A helical minibinder against an RWD domain

An isoleucine on a β-strand gave this site its greasy centre. A phenylalanine and an asparagine lay near it, and acidic loops bordered the patch. The target was an RWD domain-containing protein from Protostomia, possibly represented here by a single domain, and the binder was a minibinder of 78 residues. All structures and binding outcomes were computed, and none has been measured.

Target sequence: MACLARLKEDIRVLETAFPRVHNRFQVLTATVDELTCRFIGRNGEKFDVQANITETYPQTAPIWFSDSEDASTLGIVGELANTKPEQFNILYQTKLLIEGYADSMI

Starting binder sequence: NNNPPPGTPAGRRHLRRIRRIQRQMIAAAKKVVRNLGRLSPARVAEIKRRLQELDDEMDGMSKAEFKRQFQAIMGMAA

Predicted starting complex, target first:
């Protein structure tokens, strides 16, 4: 119960910060067990990443993955598995993704 | 479910994509569980064993069944 309430609040915060009209990072879908986000590259290229969210969020980390074959995207996503428990909430996780993409897209 | 028919070339490509994603999820889960720090070595080993069994069995399993089992295994880390 507390985990689900925390997750719903975090989703609400995230969707407010990154609406579908955001020019660089968009939350496309967010449910209690799955999150889909999109990065918009400088050339309009779109890179989608997804997270599996467990019922014990944030005690267990979201598990991020991508259908992209882009090595930079897969590298950034893979690094999220190395985060510490204090960073497991989706607000910190998406901040890390955004920072990783900003560095790779320069 | 809007998946391409299984046995067609499009269906085989779709299945390969799903398995690639599932292998990413398992690899990431093993790292997350190892990095939690609050689990005993025995608990980590049991979760890792169940993740490996899921990896070994995923080819015979629907996407929905994989997700159900994956979620149950990750719940052991709570």
């Amino acid at each position: 119960m507390a985990c689900l309430a925390r997750l719903k609040e975090d989703i609400r915060v995230l969707e407010t910060a990154f609406p579908r009209v955001h020019n660089r990072f968009q939350v496309l879908t967010a449910t209690v067990d799955e999150l889909t986000c999109r990065f918009i590259g400088r050339n309009g290229e779109k890179f989608d990443v997804q997270a599996n969210i467990t019922e014990t969020y944030p005690q267990t980390a979201p598990i991020w993955f991508s259908d992209s074959e882009d090595a930079s995207t897969l590298g950034i996503v893979g690094e999220l598995a190395n985060t510490k428990p204090e960073q497991f909430n989706i607000l910190y996780q998406t901040k890390l993704l955004i920072e990783g993409y900003a560095d790779s897209m320069i | 479910n809007n998946n391409p028919p299984p046995g067609t070339p499009a269906g085989r490509r779709h299945l390969r994509r799903i398995r690639r994603i599932q292998r990413q999820m398992i690899a990431a889960a093993k790292k997350v569980v190892r990095n939690l720090g609050r689990l005993s070595p025995a608990r980590v080993a049991e979760i890792k064993r169940r993740l490996q069994e899921l990896d070994d069995e995923m080819d015979g399993m629907s996407k929905a069944e994989f997700k159900r089992q994956f979620q149950a295994i990750m719940g052991m880390a709570a």

The central isoleucine was the target's Ile63, and its neighbours were Phe65 and Asn52. The binder laid its first helix across this strand surface, from the target's Asp67 loop to the helix bearing Ala81, while its third helix ran past the target's Asp33, Asn52 and Thr54. Each trial mutated the reference, meaning the best design up to that point, and was judged against it. Mutated positions always belong to the binder.

In the first trial, Arg17→Trp + Ala29→Leu was predicted to be highly unfavorable for binding. Arg17, on the first helix, had formed a salt bridge with the target's Asp67, which an uncharged indole cannot do, and Ala29 had only grazed the target's Ile63. The variant could not be placed on the target with confidence, so its contacts were unknown and this trial alone could not divide the blame.

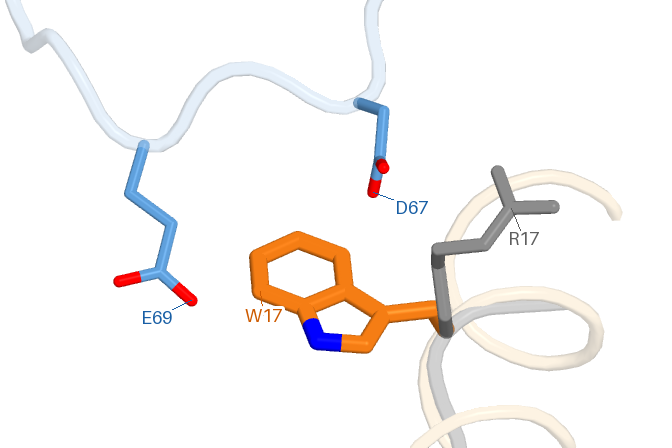
Arg17→Trp, laid onto the earlier design's pose near the target's Asp67 and Glu69, with the old side chain gray, the new one orange and target residues blue. Only one of the repeated predictions is pictured each time, with dashes for its possible hydrogen bonds; the discussion ignores those that don't recur across predictions.

With Ile21→Arg + Gly37→Asp in place, the binder was predicted to outbind the reference. Like the isoleucine, Arg21 packed against the target's Phe65 and Asp67, but its charged tip added a salt bridge to Asp67. The binder's Arg20 gave up its own salt bridges and extended its hydrogen bonding along that loop's backbone. Position 37, in a binder loop, had no lasting contact in either form, so Arg21 was the likelier contributor, though it was not tested alone. Both mutations were carried forward.

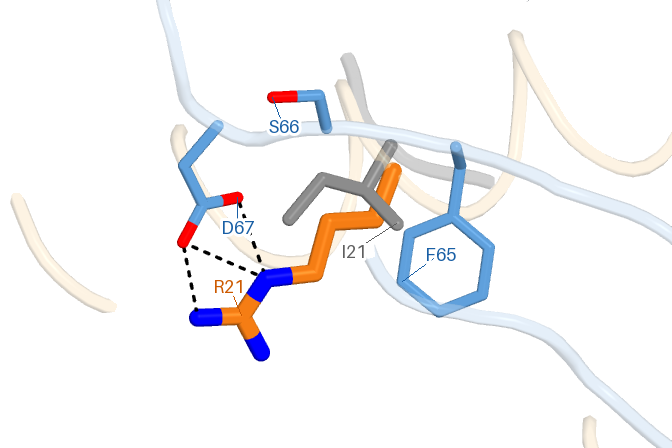
Ile21→Arg beside the target's Phe65, Ser66 and Asp67.

The Gln71→Lys variant looked like a worse binder in the model. From the third helix, Gln71 had hydrogen-bonded to the target's Asn52 and the Ile53 backbone while resting on Thr54. Lysine exchanged all this for a salt bridge with the target's Asp33. An exposed ion pair apparently did not repay the loss of a fitted amide, and glutamine stayed.

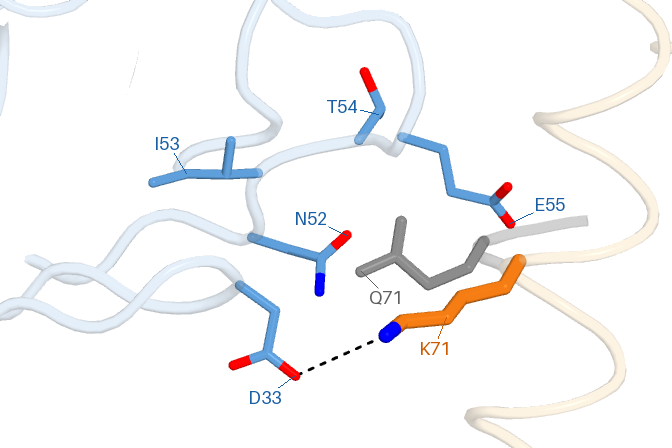
Gln71→Lys with the target's Asp33, Asn52, Ile53 and Thr54.

For Phe70→Lys + Ala78→Val, predicted affinity was severely compromised. Phe70, on the third helix, had covered the target's Asn52 and Ile63, whereas lysine only hydrogen-bonded to Asn52. At the chain's end, valine met the target's Thr56 as alanine had. The binder shifted, and its Val32 left Ile63. A charge beside the nonpolar centre was the more plausible cause, and neither mutation was kept.

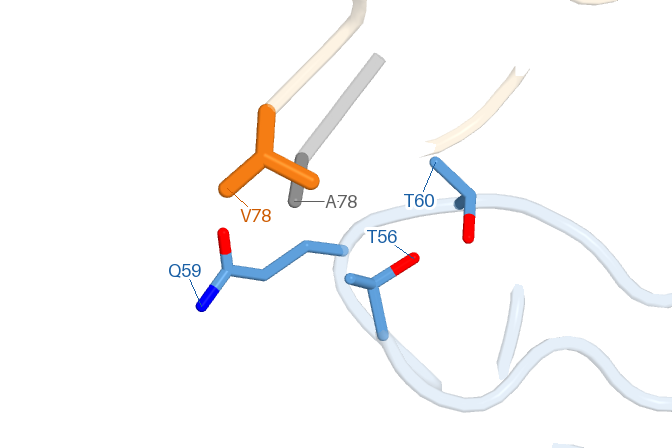
Ala78→Val near the target's Thr56, Gln59 and Thr60.

Arg17→Lys + Phe70→Glu was computed to be very unfavorable for binding and was discarded. Lys17 lay against the target's Asp67, which arginine only brushed in this reference. Glu70 hydrogen-bonded to the target's Asn52 but did not cover Ile63, and the binder's Met25 and Val32 also lost packing. Opposite charges at position 70 had now given similar losses, suggesting a need for nonpolar character, although each came with a second mutation.

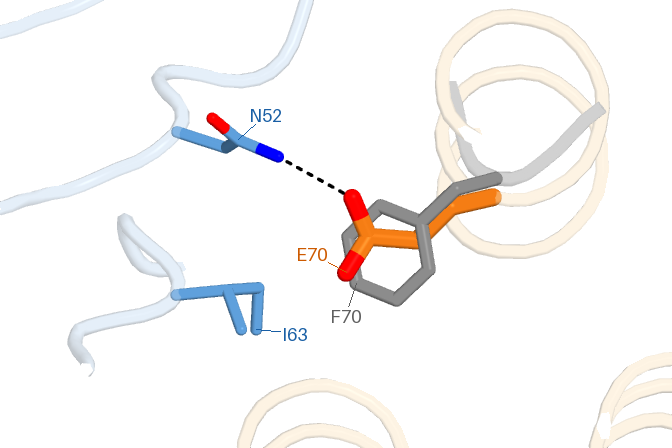
Phe70→Glu beside the target's Asn52 and Ile63.

Carrying Arg20→Thr + Gln24→Asn, the binder was expected to fall far short of the reference, which was retained. Arg20 had reached from the first helix to hydrogen-bond with the backbone of the target's Ser66, Asp67 and Ser68. Threonine, short and uncharged, made no persistent contact. Asn24 preserved glutamine's packing on the target's Phe65 and its bond to the Ser66 backbone, so the contacts pointed mainly to the missing arginine.

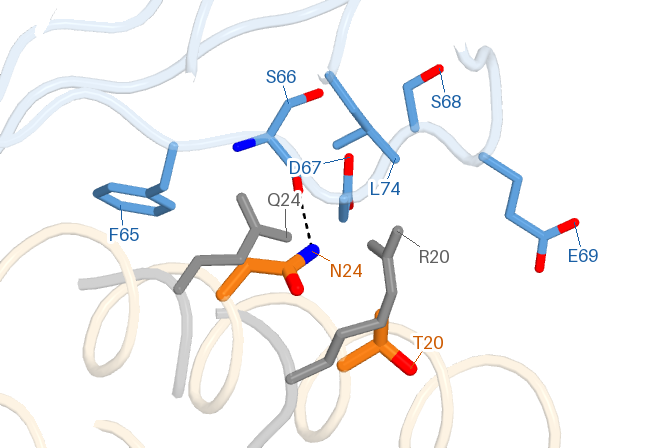
Arg20→Thr and Gln24→Asn along the target's Phe65, Ser66, Asp67 and Ser68.

The Asn35→Gln + Lys67→Arg variant was modelled as a poorer binder and was set aside. Gln35, at the end of the first helix, packed on the target's Asn82, which asparagine had scarcely reached. On the third helix, however, Lys67 had formed salt bridges with the target's Asp33 and Glu34, and arginine held no stable contact. The charge was conserved, so the broader guanidinium group may simply have fitted less well.

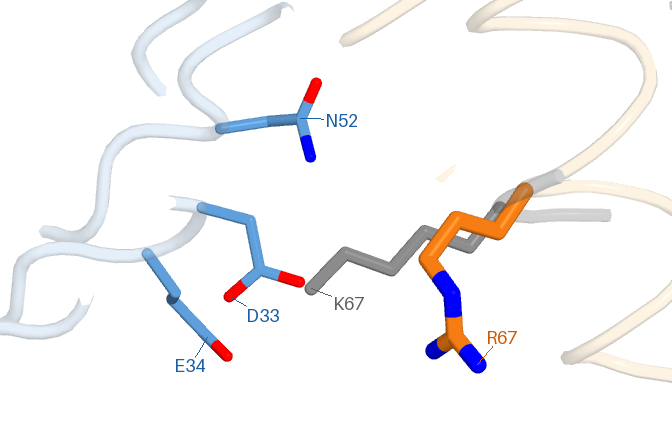
Lys67→Arg near the target's Asp33, Glu34 and Asn52.

Under Gln71→Arg, predicted affinity was essentially unaltered, and the reference stood. Arginine surrendered glutamine's contacts with the target's Asn52, Ile53 and Thr54 and merely skimmed Glu55. Those contacts were evidently dispensable, which qualified the reading of the lysine trial. The contacts did not explain why one cation was tolerated and the other was not.

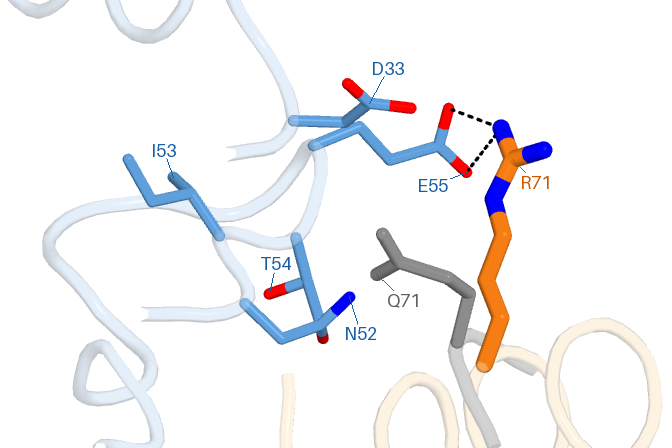
Gln71→Arg with the target's Asn52, Ile53, Thr54 and Glu55.

Gln24→Met + Lys31→Tyr was predicted to be strongly unfavorable for binding. Met24 still lay on the target's Phe65 but had no amide for the Ser66 backbone. Lys31 had rested on the target's Ala81, while Tyr31 packed on Ala61 and Ile63 and hydrogen-bonded to the Ala61 backbone. The binder moved, and its Arg20 lost its backbone bonds. The new aromatic contacts may have come at the expense of the helix's overall seating, and the pair was dropped.

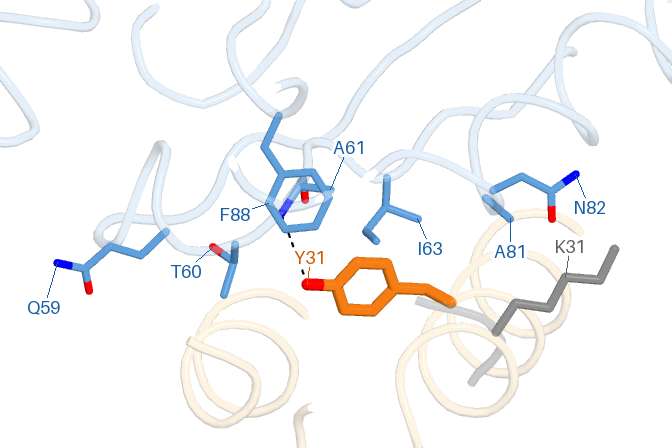
Lys31→Tyr among the target's Ala61, Ile63 and Ala81.

With Met25→Leu + Ala28→Asp, the binder was predicted to underperform the reference by a wide margin, and neither mutation was adopted. Met25, midway along the first helix, had spanned the target's Asn52, Ile63 and Phe65, and Ala28 had sat at the edge of Ile63, Trp64 and Ala81. No reliable bound structure emerged. Burying a carboxylate there would be costly, and branched leucine might fit poorly, but both explanations remained conjecture.

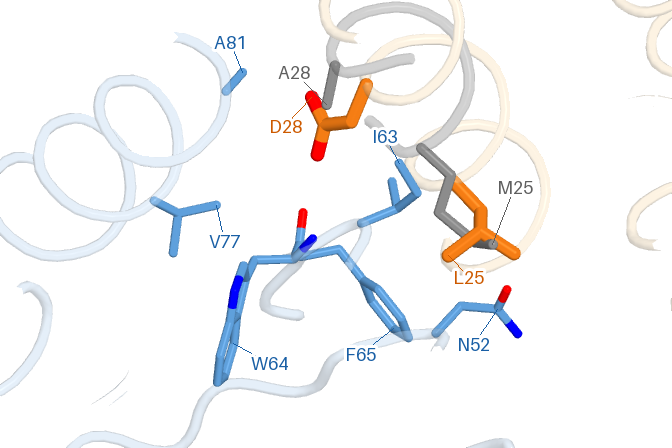
Met25→Leu and Ala28→Asp near the target's Asn52, Ile63, Phe65 and Ala81.

In the model, the Met25→Ile + Leu36→Lys variant looked like a much worse binder, and it too was dropped. Ile25 kept the target's Ile63 and Phe65 but missed Asn52. Leu36, in the loop after the first helix, had packed on the target's Pro85 and Phe88, whereas lysine made only glancing contact with Gln59 and Phe88. Packing thinned in both places, and either loss could have mattered.

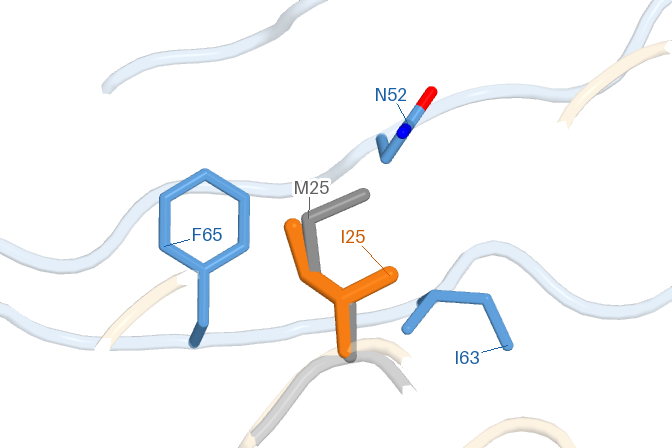
Met25→Ile against the target's Asn52, Ile63 and Phe65.

The computed affinity for Phe70→Leu was about unchanged, so phenylalanine remained. Leucine hardly reached the target's Asn52 and no longer packed on Ile63, from which the binder's Val32 and Met74 also withdrew. An aromatic ring was therefore not essential. The earlier losses with lysine and glutamate more probably reflected their charge, or the accompanying mutations, than the missing ring.

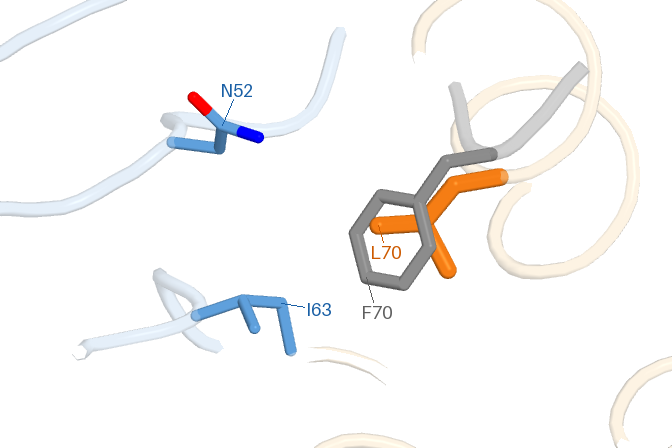
Phe70→Leu beside the target's Asn52 and Ile63.

Ala29→Leu was predicted to be neutral for binding and was not retained. The larger side chain packed on the target's Ile63, but the binder's Val32 lost its hold on the same residue, which suggested an exchange with no net gain. This tolerance pointed to Arg17→Trp as the main liability in the first trial, although the reference had changed since then.

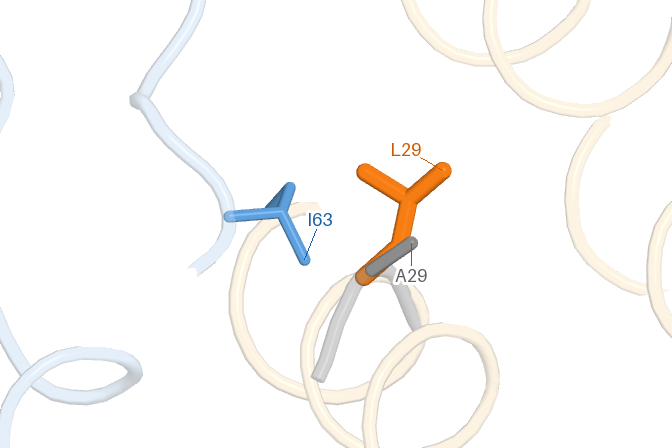
Ala29→Leu next to the target's Ile63.

Given Lys67→Pro + Phe70→Gln, the binder appeared in the prediction to underperform the reference, which stayed in place. Proline lost the salt bridges to the target's Asp33 and Glu34 and, lacking a backbone NH, may have disturbed the third helix. Gln70 only grazed the target's Ile63, where phenylalanine had packed. The two effects could not be separated.

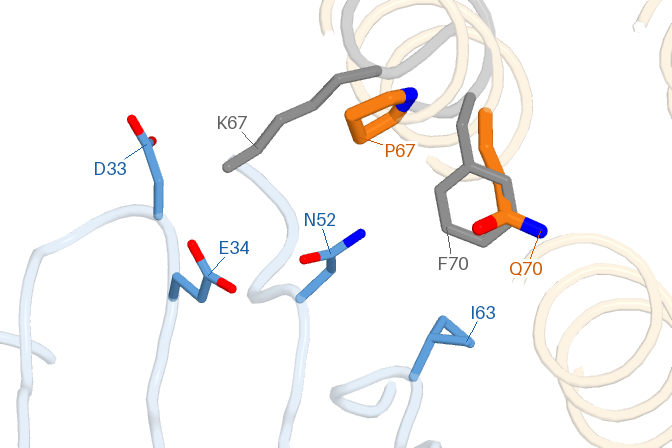
Lys67→Pro and Phe70→Gln with the target's Asp33, Glu34, Asn52 and Ile63.

The Arg21→His + Gln24→Asn variant was modelled as a far weaker binder and was rejected. His21 hydrogen-bonded to the target's Glu34 and Asp67 and packed on Gln50 and Phe65, but the salt bridge was gone. Asn24 switched its hydrogen bond from the target's Ser66 backbone to Asp67, and the binder's Arg20 let go of the loop backbone. New polar contacts apparently did not replace the arginines' grip.

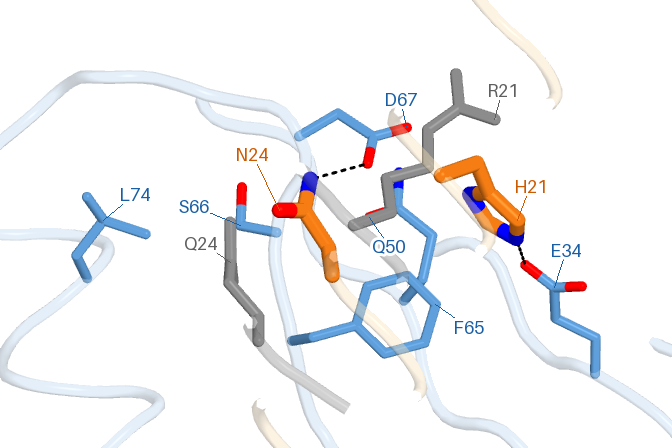
Arg21→His and Gln24→Asn near the target's Glu34, Gln50, Phe65, Ser66 and Asp67.

For Lys30→Ile + Lys48→Leu, predicted affinity was improved. These positions, on the first and second helices, had no sustained contact with the target before or after, so the interface offered no explanation. Nonpolar side chains might have steadied the binder's own fold, but that was speculation. The pair became part of the reference.

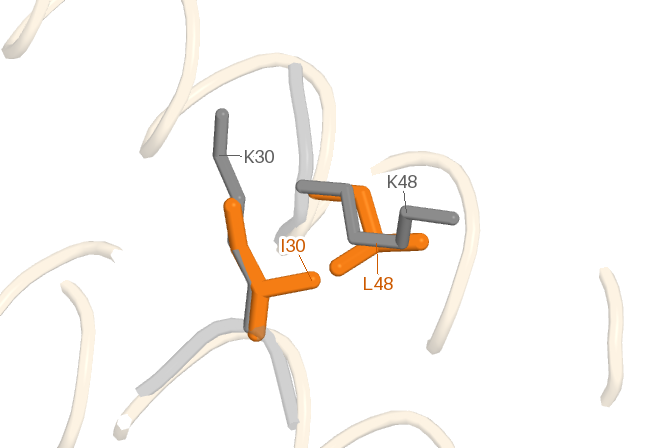
Lys30→Ile and Lys48→Leu, with no target residue close enough to be drawn.

Gln71→Asn was computed to be favorable for binding and was carried forward. The shorter amide kept the hydrogen bond to the target's Asn52 and the packing on Thr54, while giving up the Ile53 backbone. The binder's Lys67 traded its Asp33 salt bridge for hydrogen bonds to the target's Asp33 backbone and Asn52, and its Ala28 took over from Val32 on Ile63. Removing one methylene may have let the helices settle more comfortably.

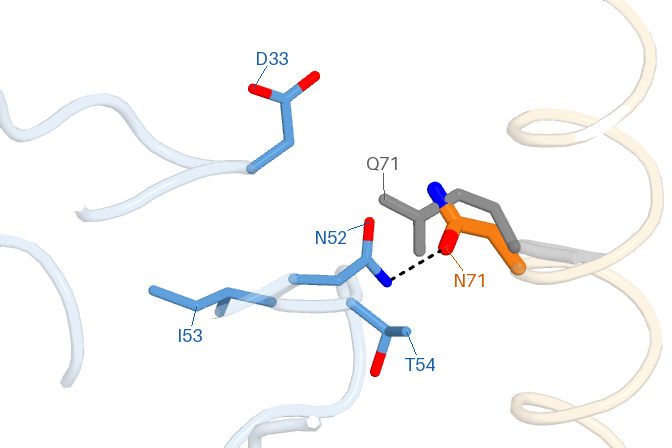
Gln71→Asn with the target's Asp33, Asn52, Ile53 and Thr54.

With Met25→Glu + Lys67→Arg in place, the binder was expected to trail the reference badly, and both were discarded. Glu25 hydrogen-bonded to the target's Asn52 and still lay on Ile63 and Phe65, placing a carboxylate on nonpolar surface at a probable cost in desolvation. Arg67 touched the target's Asn52 but lost lysine's hydrogen bonds and its contact with Asp33. Either change could have contributed.

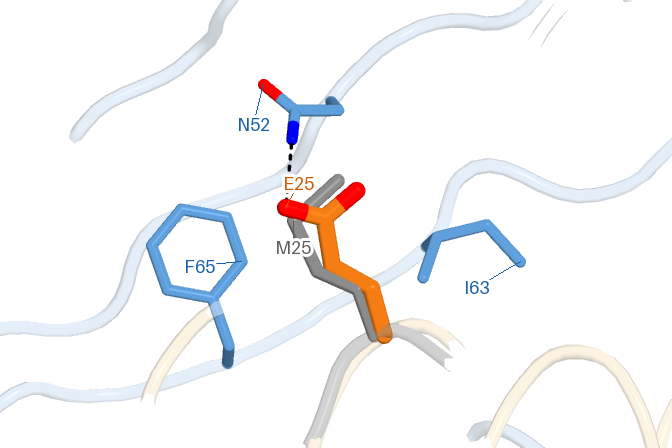
Met25→Glu against the target's Asn52, Ile63 and Phe65.

The Val32→Ile + Phe70→Met variant looked neither better nor worse in the model, and the reference was kept. Ile32 packed on the target's Ala61 and Ala81 just as valine had, and Met70 held Ile63 but not Asn52. The binder's Asn71 gained contact with the target's Glu55, while other packing loosened. Both positions seemed to accept a similar nonpolar side chain.

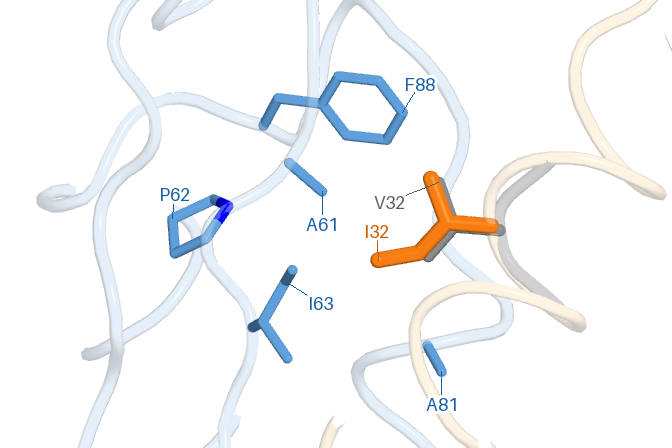
Val32→Ile near the target's Ala61, Ile63 and Ala81.

The best design overall combined Ile21→Arg + Gly37→Asp + Lys30→Ile + Lys48→Leu + Gln71→Asn. It was predicted to bind far better than the starting design, and its interface was modelled with confidence.

Final binder sequence: NNNPPPGTPAGRRHLRRIRRRQRQMIAAAIKVVRNLDRLSPARVAEILRRLQELDDEMDGMSKAEFKRQFNAIMGMAA

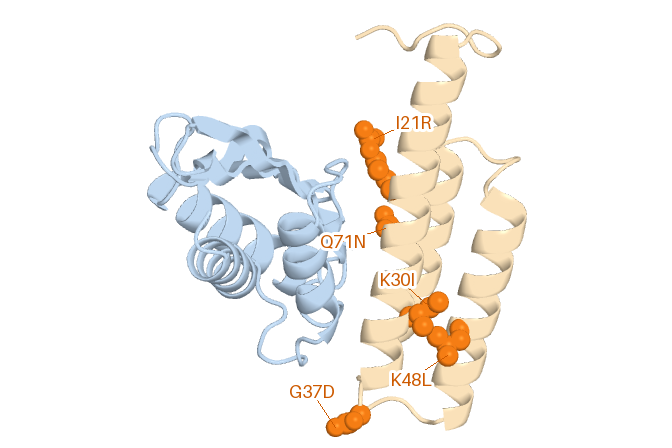
The whole final complex, with the target pale blue, the binder pale orange and the side chains that differ from the start shown as orange spheres.

The predictions favored a nonpolar centre with well-placed polar groups around it. Over the target's Ile63 and Phe65, the binder did best with methionine at 25, alanine at 28 and a nonpolar residue at 70, where leucine, and methionine in a paired trial, served about as well as phenylalanine. Valine or isoleucine at 32 covered the target's Ala61 and Ala81, and Leu36 met its Pro85 and Phe88. Along the target's Ser66 to Ser68 loop, the models preferred arginines at 20 and 21 with glutamine at 24. Facing its Asp33, Asn52 and Thr54, they preferred lysine at 67 and, on the evidence of an isolated mutation, asparagine at 71.

The predictions disfavored lysine at 71 and variants that put charge at 25, 28, 36 or 70, brought a bulky aromatic to 17 or 31, or replaced Arg20, Arg21, Gln24, Met25 or Lys67. Most of those warnings rested on paired mutations and were correspondingly less certain. Extra contacts alone did not ensure a predicted gain, and the interface fared best when the nonpolar centre and the grip on the acidic loop were preserved together.